# Mutations in a helical minibinder against an alphaproteobacterial ATPase

A phenylalanine on a helix of the target, an ATPase from Alphaproteobacteria, is the only aromatic residue at the binding site. Around it lie small helical residues, strands rich in valine and leucine, and loops bearing aspartates.

Target sequence, possibly one domain of the protein: MAKPVFIGDEVTAAGFRLAGLSVDTPPPAETVEVLKQIHGTADLVVLGAEHAEALPADRLDTALRDADMLLVVVPDINQQFVPVDMEIRIRSLLGIET

Starting binder, 87 residues: NVDDLIAIILSLAASAMENLKDIIKIAKKYKKAKKKKKKKKKKKKKKEEEEVRRIRLELEEYVQMVAQKAMKMGKALLKIKKKAKKS

Backbone model:
């Protein structure tokens, strides 16, 4: 299994690097391009909430359902708390009915 | 002080690295369960979907634990950087 990758803000990324993940800190608008570049080489991707919000909803939905690349959205330094409606959206997209 | 912040970072890093080992194991389990579900026909599909969902939730829980530690480490590093800038 390839080394897990964190995509998000620089402050949170510093901590993830110390934890043993590879990190990338693109501007949020470039998140879709980074995900395309690492598809096929990354097995687990941890994505900061700000960068996840920058993805079109259908792209995020597709990435969350991807069989070859696991995507998990987490809070980042700029969002200490993931909004409740975002969590519900992610659960619905993953096929977990509320 | 800086020494206390470094001690916090080292402790969190050690703990987070242990959690990463568990995350890798759970992620492998998820990929196996996902492949097994993809190959099954209709009569076992519901049970395999529930298993995949359970493993996904476990993975998310462990990743959130590492994310919390990573944010704490990042904040501590930022505090050290700010203290160095003031001198």
């Amino acid at each position: 299994m390839a080394k897990p990758v964190f995509i998000g803000d620089e402050v949170t990324a510093a901590g993830f690097r110390l934890a043993g993940l590879s990190v990338d800190t693109p501007p949020p608008a470039e998140t879709v391009e980074v995900l395309k570049q690492i598809h096929g080489t990354a097995d687990l991707v941890v994505l900061g909430a700000e960068h996840a919000e920058a993805l079109p909803a259908d792209r995020l939905d597709t990435a969350l359902r991807d069989a070859d690349m696991l995507l998990v959205v987490v809070p980042d330094i700029n969002q200490q708390f993931v909004p409740v409606d975002m969590e519900i959206r992610i659960r619905s997209l993953l096929g977990i009915e509320t | 002080n800086v020494d206390d912040l470094i001690a916090i970072i080292l402790s969190l890093a050690a703990s987070a690295m242990e959690n990463l080992k568990d995350i890798i194991k759970i992620a492998k389990k998820y990929k196996k369960a996902k492949k097994k579900k993809k190959k099954k026909k209709k009569k076992k599909k519901k049970k395999e979907e529930e298993e995949v969902r359970r493993i996904r939730l476990e993975l998310e829980e462990y990743v959130q634990m590492v994310a919390q530690k990573a944010m704490k480490m990042g904040k501590a590093l930022l505090k050290i950087k700010k203290k160095a800038k003031k001198s």

That phenylalanine is F16. The binder's second helix lies across it and the neighboring strands, while the first helix runs from target A19 toward target D43 and L70. All structures and effects of mutations here are inferred from computer predictions, not measured. Each variant is made from the running best, initially the starting binder, and compared with it.

## A27->L

Binder A27, in the first helix, rests against M1 at the start of the target chain. Leucine here is expected to leave affinity about the same, so the starting binder remains the running best. The longer side chain reaches target D43 and L44 instead of M1, which may amount to an even trade.

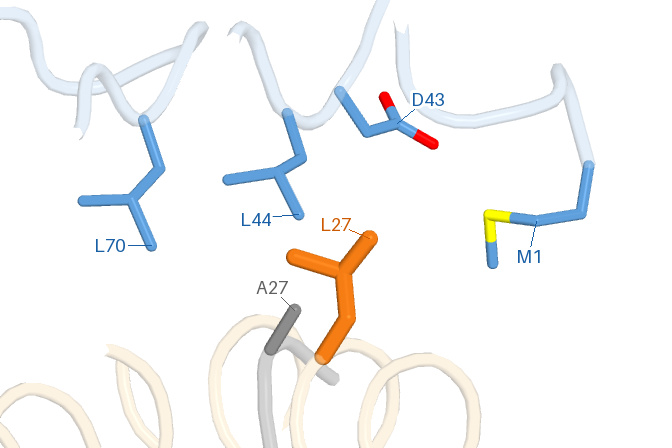
A27->L beside target M1, D43, L44 and L70, with the old side chain in gray, the new one in orange and target residues in blue. Here and below, any dashes link polar atoms that lie close in one sampled model; the description keeps to bonds found in a majority of the models.

## Q64->Y

In the second helix, binder Q64 hydrogen-bonds to the backbone of target V73 and lies against V74. Tyrosine is expected to enhance affinity, and this variant becomes the running best. The ring gives up the hydrogen bond, stays on target V74 and also reaches M86. Covering more nonpolar surface probably outweighs the lost polar interaction.

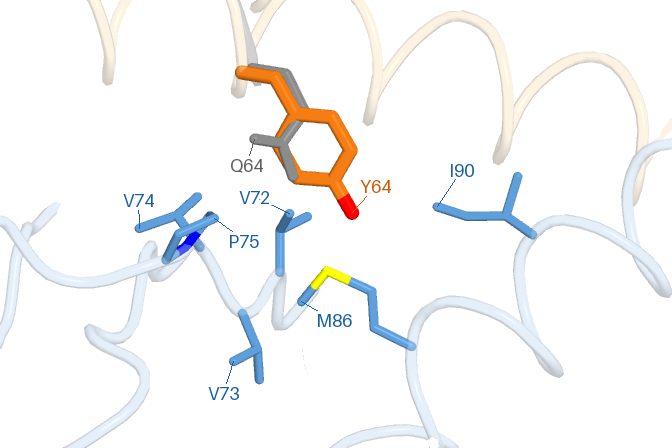
Q64->Y with target V73, V74, P75 and M86.

## G74->T

Binder G74, further along the second helix, only grazes target V11 and G15. A large reduction in affinity is expected with threonine, and glycine stays. The new residue hydrogen-bonds to the backbone of target V11 and G15 and touches V11 and I77, but binder M17 loses target A19 and binder V66 loses target F16. A branched side chain at such a close approach probably levers the binder out of position.

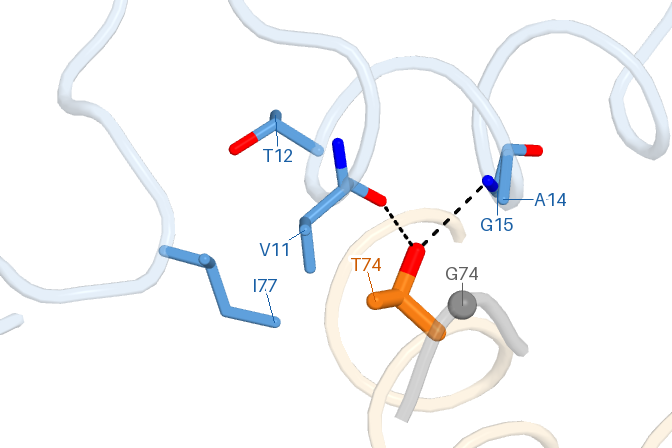
G74->T with target V11, A14, G15 and I77.

## V66->A

Binder V66 sits in the second helix against the ring of target F16. Trimming it to alanine is expected to reduce affinity, so valine is kept. Alanine hardly reaches the ring, and the first helix rearranges its contacts around target A19 and G20. The valine's methyl groups likely help cover F16 and hold the binder in place.

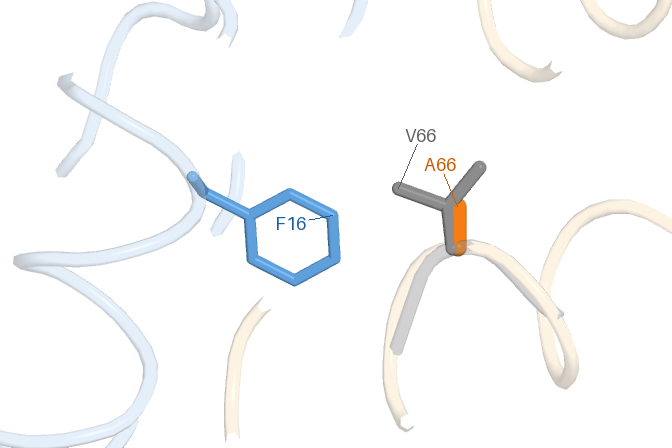
V66->A beside target F16, with the old binder superimposed on the new pose.

## M71->G

In the running best, M71 of the second helix leans on target loop residues P75 and I77. Removing the side chain makes little difference to expected affinity, and the mutation is not carried forward. Glycine has only glancing contact with target T12 and I77, which suggests that the methionine's contacts with this loop contribute little overall.

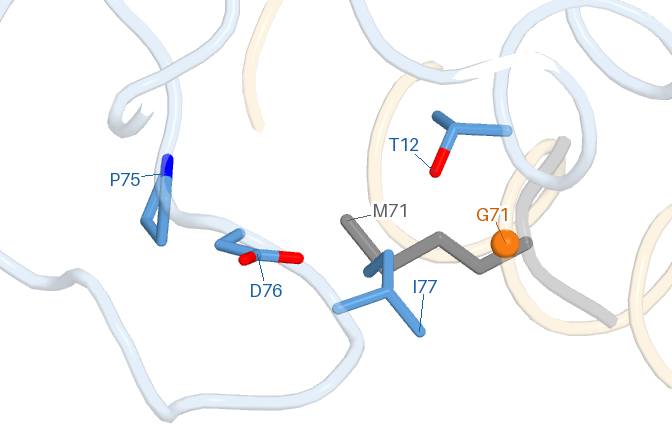
M71->G with target T12, P75, D76 and I77.

## L78->M

Binder L78, late in the second helix, touches target V11. Affinity is expected to be much the same with methionine, and the running best stands. The V11 contact persists, and neighboring binder L77 picks up target A14. Either hydrophobic side chain seems adequate at this edge of the site.

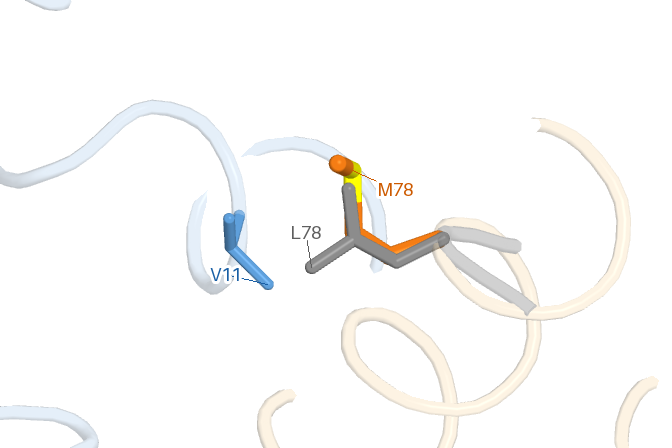
L78->M beside target V11.

## A67->M

The methyl group of binder A67, in the second helix, fits against target F16 and V74. Methionine is expected to reduce affinity sharply and is not kept. It retains both contacts and adds target P75, while binder L78 comes away from target V11. The likely explanation is that alanine already fills the available space, so a longer side chain acts as a wedge.

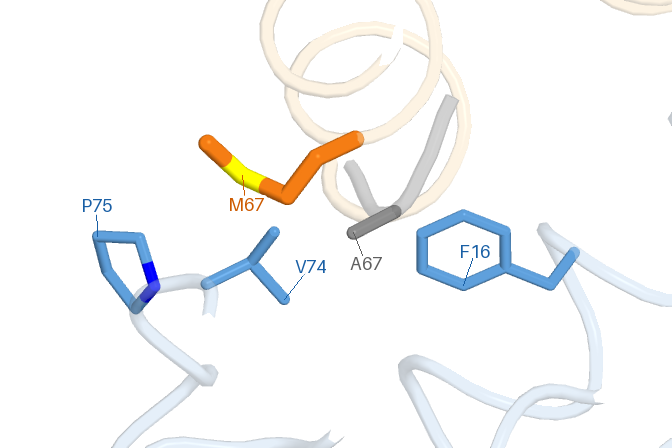
A67->M with target F16, V74 and P75.

## V63->M

Binder V63, also in the second helix, meets the target strands at V46 and V72. With methionine, expected affinity falls steeply, so valine remains. The new side chain touches the same residues, but contacts shift elsewhere: some form, while binder L20 loses target P4 and binder E60 loses target V72. This patch appears to select for compact shape as well as hydrophobicity.

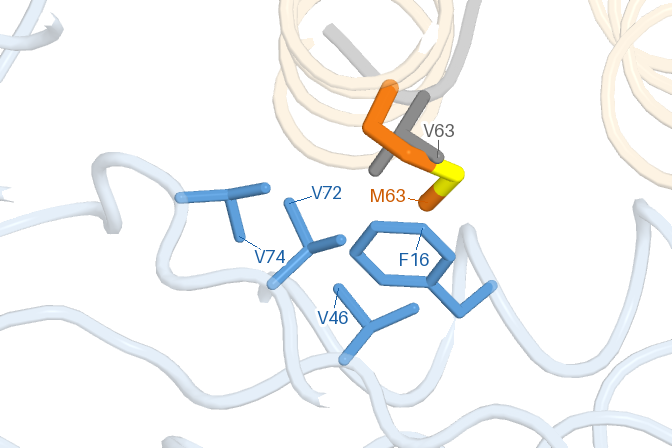
V63->M with target F16, V46, V72 and V74.

## K28->S

Binder K28, in the first helix, lies along target M1. No appreciable change in affinity is expected from serine, and lysine stays. The shorter residue scarcely reaches M1, while binder I24 gains target P4 and binder K34 bonds to the backbone of target R65. The M1 contact may be worth little, or these gains may offset it.

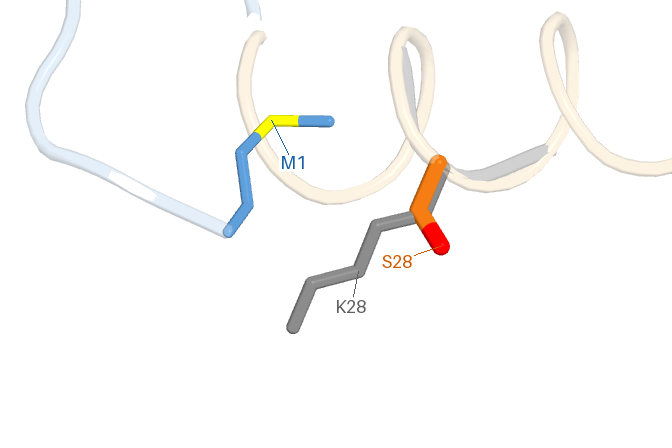
K28->S beside target M1, with the old binder overlaid on the new pose.

## A16->Y

Binder A16, in the first helix, faces another alanine, target A19. Tyrosine is expected to reduce affinity greatly, and the running best is unchanged. The variant cannot be placed reliably on the target, so its contacts are unknown. A plausible inference is that an aromatic ring has no room where two alanines meet.

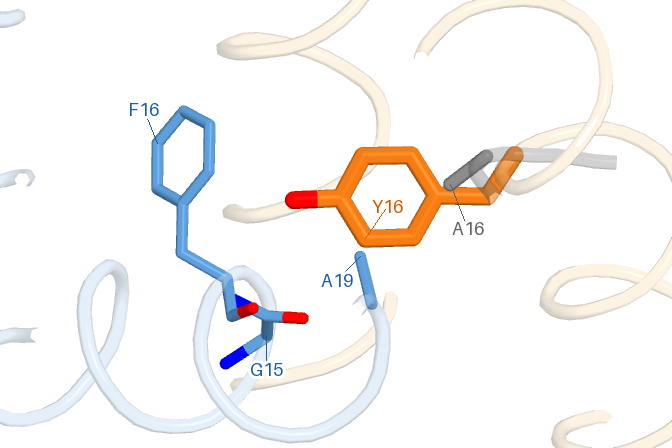
A16->Y with target G15, F16 and A19.

## M17->I

The adjacent binder residue, M17, also touches target A19. Isoleucine is expected neither to enhance nor to reduce affinity noticeably, and it is not adopted. It preserves the A19 contact, and farther away binder K34 bonds to the backbone of target R65. This position seems to have room for either nonpolar shape.

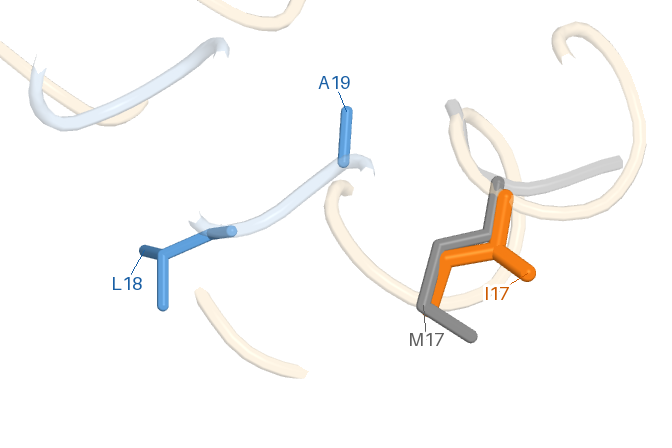
M17->I near target L18 and A19, with the old binder superimposed on the new pose.

## A70->D

Binder A70, in the second helix, nestles against target G15 and F16. A large loss of affinity is expected from aspartate, so alanine is retained. Aspartate adds a contact with target T12 and a hydrogen bond to the G15 backbone, but binder A67 loses target F16 and binder K75 loses target I77. Burying a charge in this tight, largely nonpolar spot probably costs far more than the bond returns.

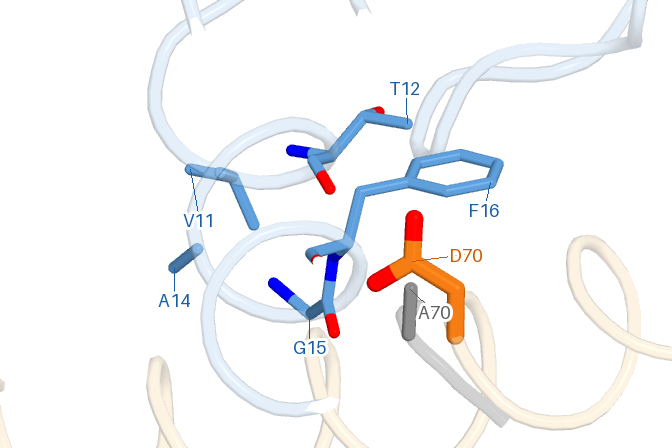
A70->D with target T12, G15 and F16.

## M71->N

Binder M71, which contacts target P75 and I77, now becomes asparagine. Expected affinity holds about level, and methionine stays. Asparagine hydrogen-bonds to target T12 and still touches I77, although binder K75 loses its own I77 contact. Together with the glycine variant, this suggests that the interface depends little on the side chain here.

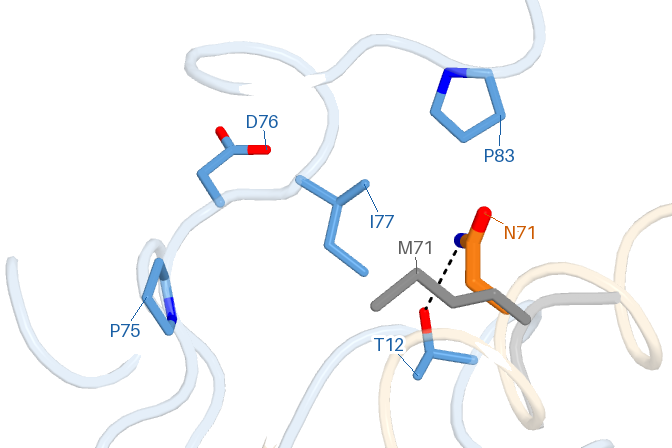
M71->N with target T12, P75, D76 and I77.

## E60->S

In the running best, E60 of the second helix lies against target V72 and forms a salt bridge with target R89. The mutation to serine is expected to reduce affinity and is dropped. Serine makes no salt bridge and only brushes V72, and binder L78 loses target V11. Glutamate's charge and length may both matter, but this variant does not separate them.

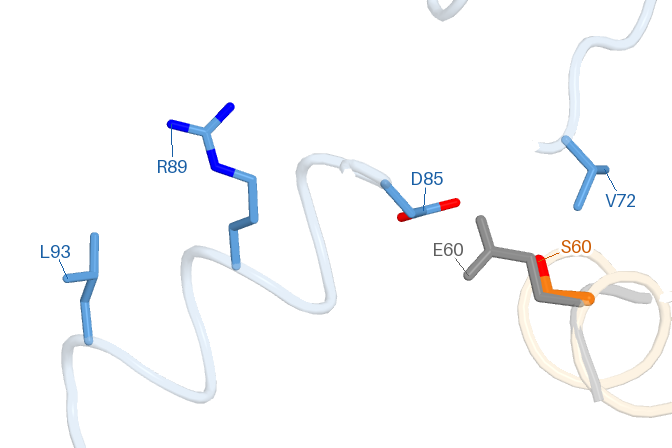
E60->S with target V72, D85, R89 and L93.

## R56->E

Binder R56, in the second helix, hydrogen-bonds to the backbone of target strand residue L71. Reversing the charge is expected to reduce affinity markedly, so arginine remains. Glutamate finds no stable partner on the target, and binder E60 loses target V72. Unlike arginine, a carboxylate cannot donate a hydrogen bond to a backbone carbonyl, which probably leaves this part of the helix unanchored.

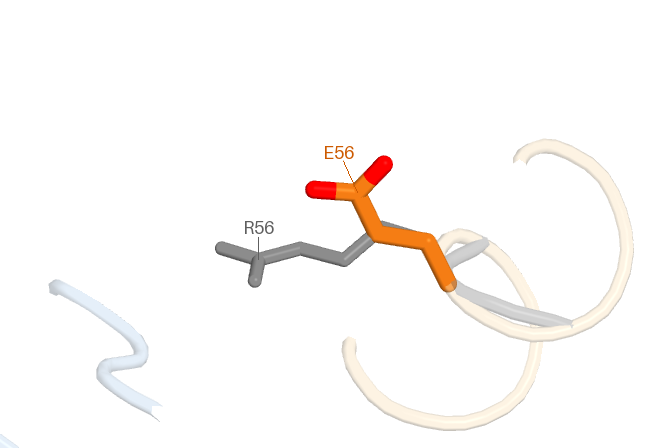
R56->E with the old binder overlaid on the new pose and no target residue near enough to draw.

## R56->Y

The same binder arginine, with its bond to the target L71 backbone, is now replaced by tyrosine. Affinity is expected to stay roughly where it is, and the running best keeps arginine. Tyrosine also bonds to the L71 backbone and lays its ring against target L70 and V72, while binder E60 and L78 lose contacts. Set beside glutamate, it suggests that reaching the backbone with a donor matters more than positive charge.

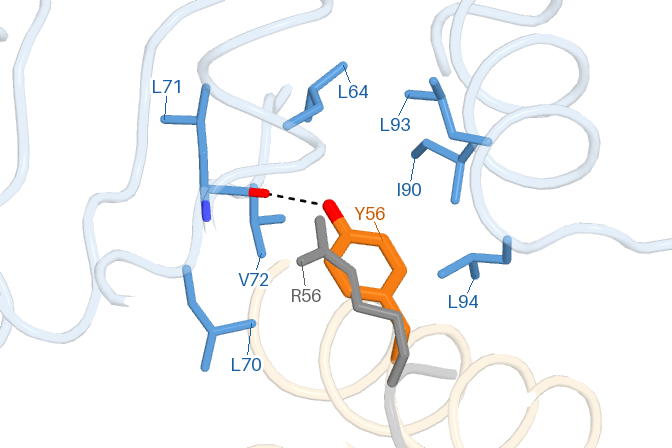
R56->Y with target L64, L70, L71 and V72.

## K34->M

Binder K34, in the first helix, skims target R65, D66 and A67. Methionine leaves expected affinity essentially unchanged and is not carried forward. It settles against target A67, while binder K31 gains target L70 and binder L59 gains target V72. The position may be too peripheral for closer packing to count for much.

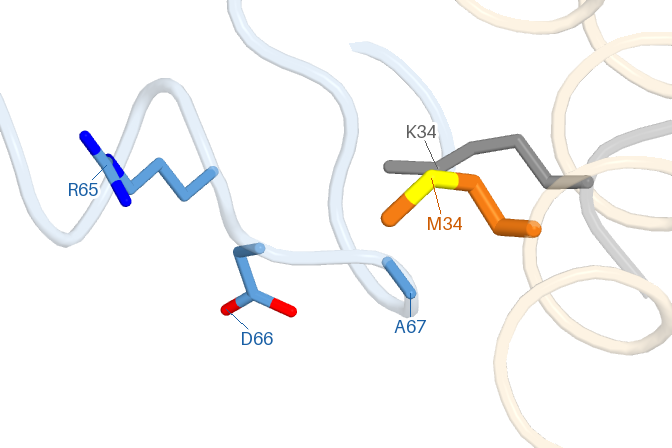
K34->M with target R65, D66 and A67.

## Y30->L

Binder Y30, in the first helix, rests on target L70. Leucine is expected to enhance affinity, making this variant the running best. It keeps the L70 contact, while binder K31 now lies against target D68 and L70 and binder I24 reaches target P4. The smaller side chain may let the helix seat more closely, though some of these contacts also appear in neutral variants and do not fully explain the gain.

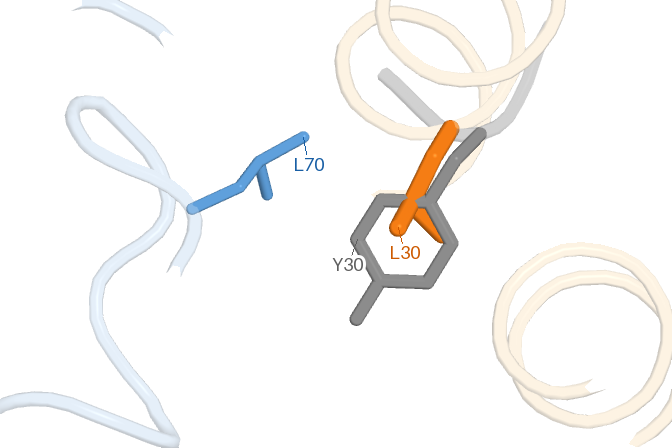
Y30->L beside target L70.

## Y30->L/Q64->Y

The overall best design carries Y30->L/Q64->Y. Together the mutations are expected to enhance affinity greatly over the starting binder, and the interface is predicted with confidence. In this model binder L30 touches target L70 and binder Y64 touches target V74. The earlier contact with target M86 is absent, so its part in the tyrosine's benefit is uncertain.

Final sequence: NVDDLIAIILSLAASAMENLKDIIKIAKKLKKAKKKKKKKKKKKKKKEEEEVRRIRLELEEYVYMVAQKAMKMGKALLKIKKKAKKS

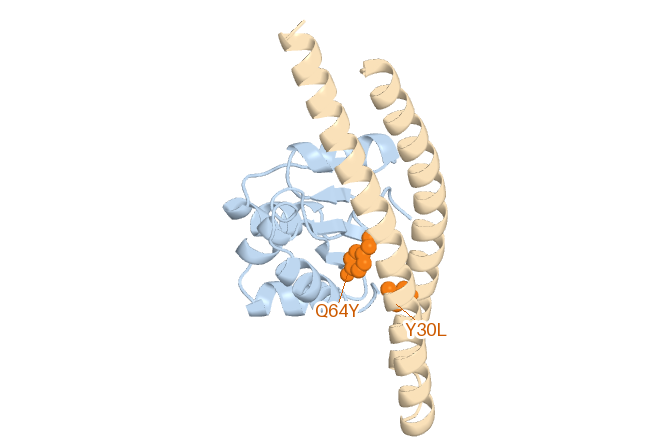
The whole final complex, with the target in pale blue, the binder in pale orange and the side chains of Y30->L/Q64->Y as orange spheres.

## What this target wants from a binder

The predictions favor a closely fitted, nonpolar helix face over target G15, F16, V46, V72 and V74. On the binder, that means valine at 63 and 66, alanine at 67 and 70, and glycine at 74, with another alanine at 16 opposite target A19. Beside this core, they prefer tyrosine to glutamine at binder position 64, against target V74, and leucine to tyrosine at 30, against target L70.

Among polar contacts, they favor a long hydrogen-bond donor, arginine or tyrosine, at binder position 56 to reach the target L71 backbone, and glutamate over serine at 60, beside target V72. Binder positions 17, 27, 28, 34, 71 and 78 tolerate the replacements tried, without a clear gain.

The changes to avoid, on these predictions, are added bulk at binder positions 16, 63, 67 and 74, negative charge at 56 or 70, and shortened side chains at 60 or 66. New local contacts are a poor guide by themselves: at 67, 70 and 74, the larger residue touches more of the target, yet contacts elsewhere are lost and expected affinity is much lower.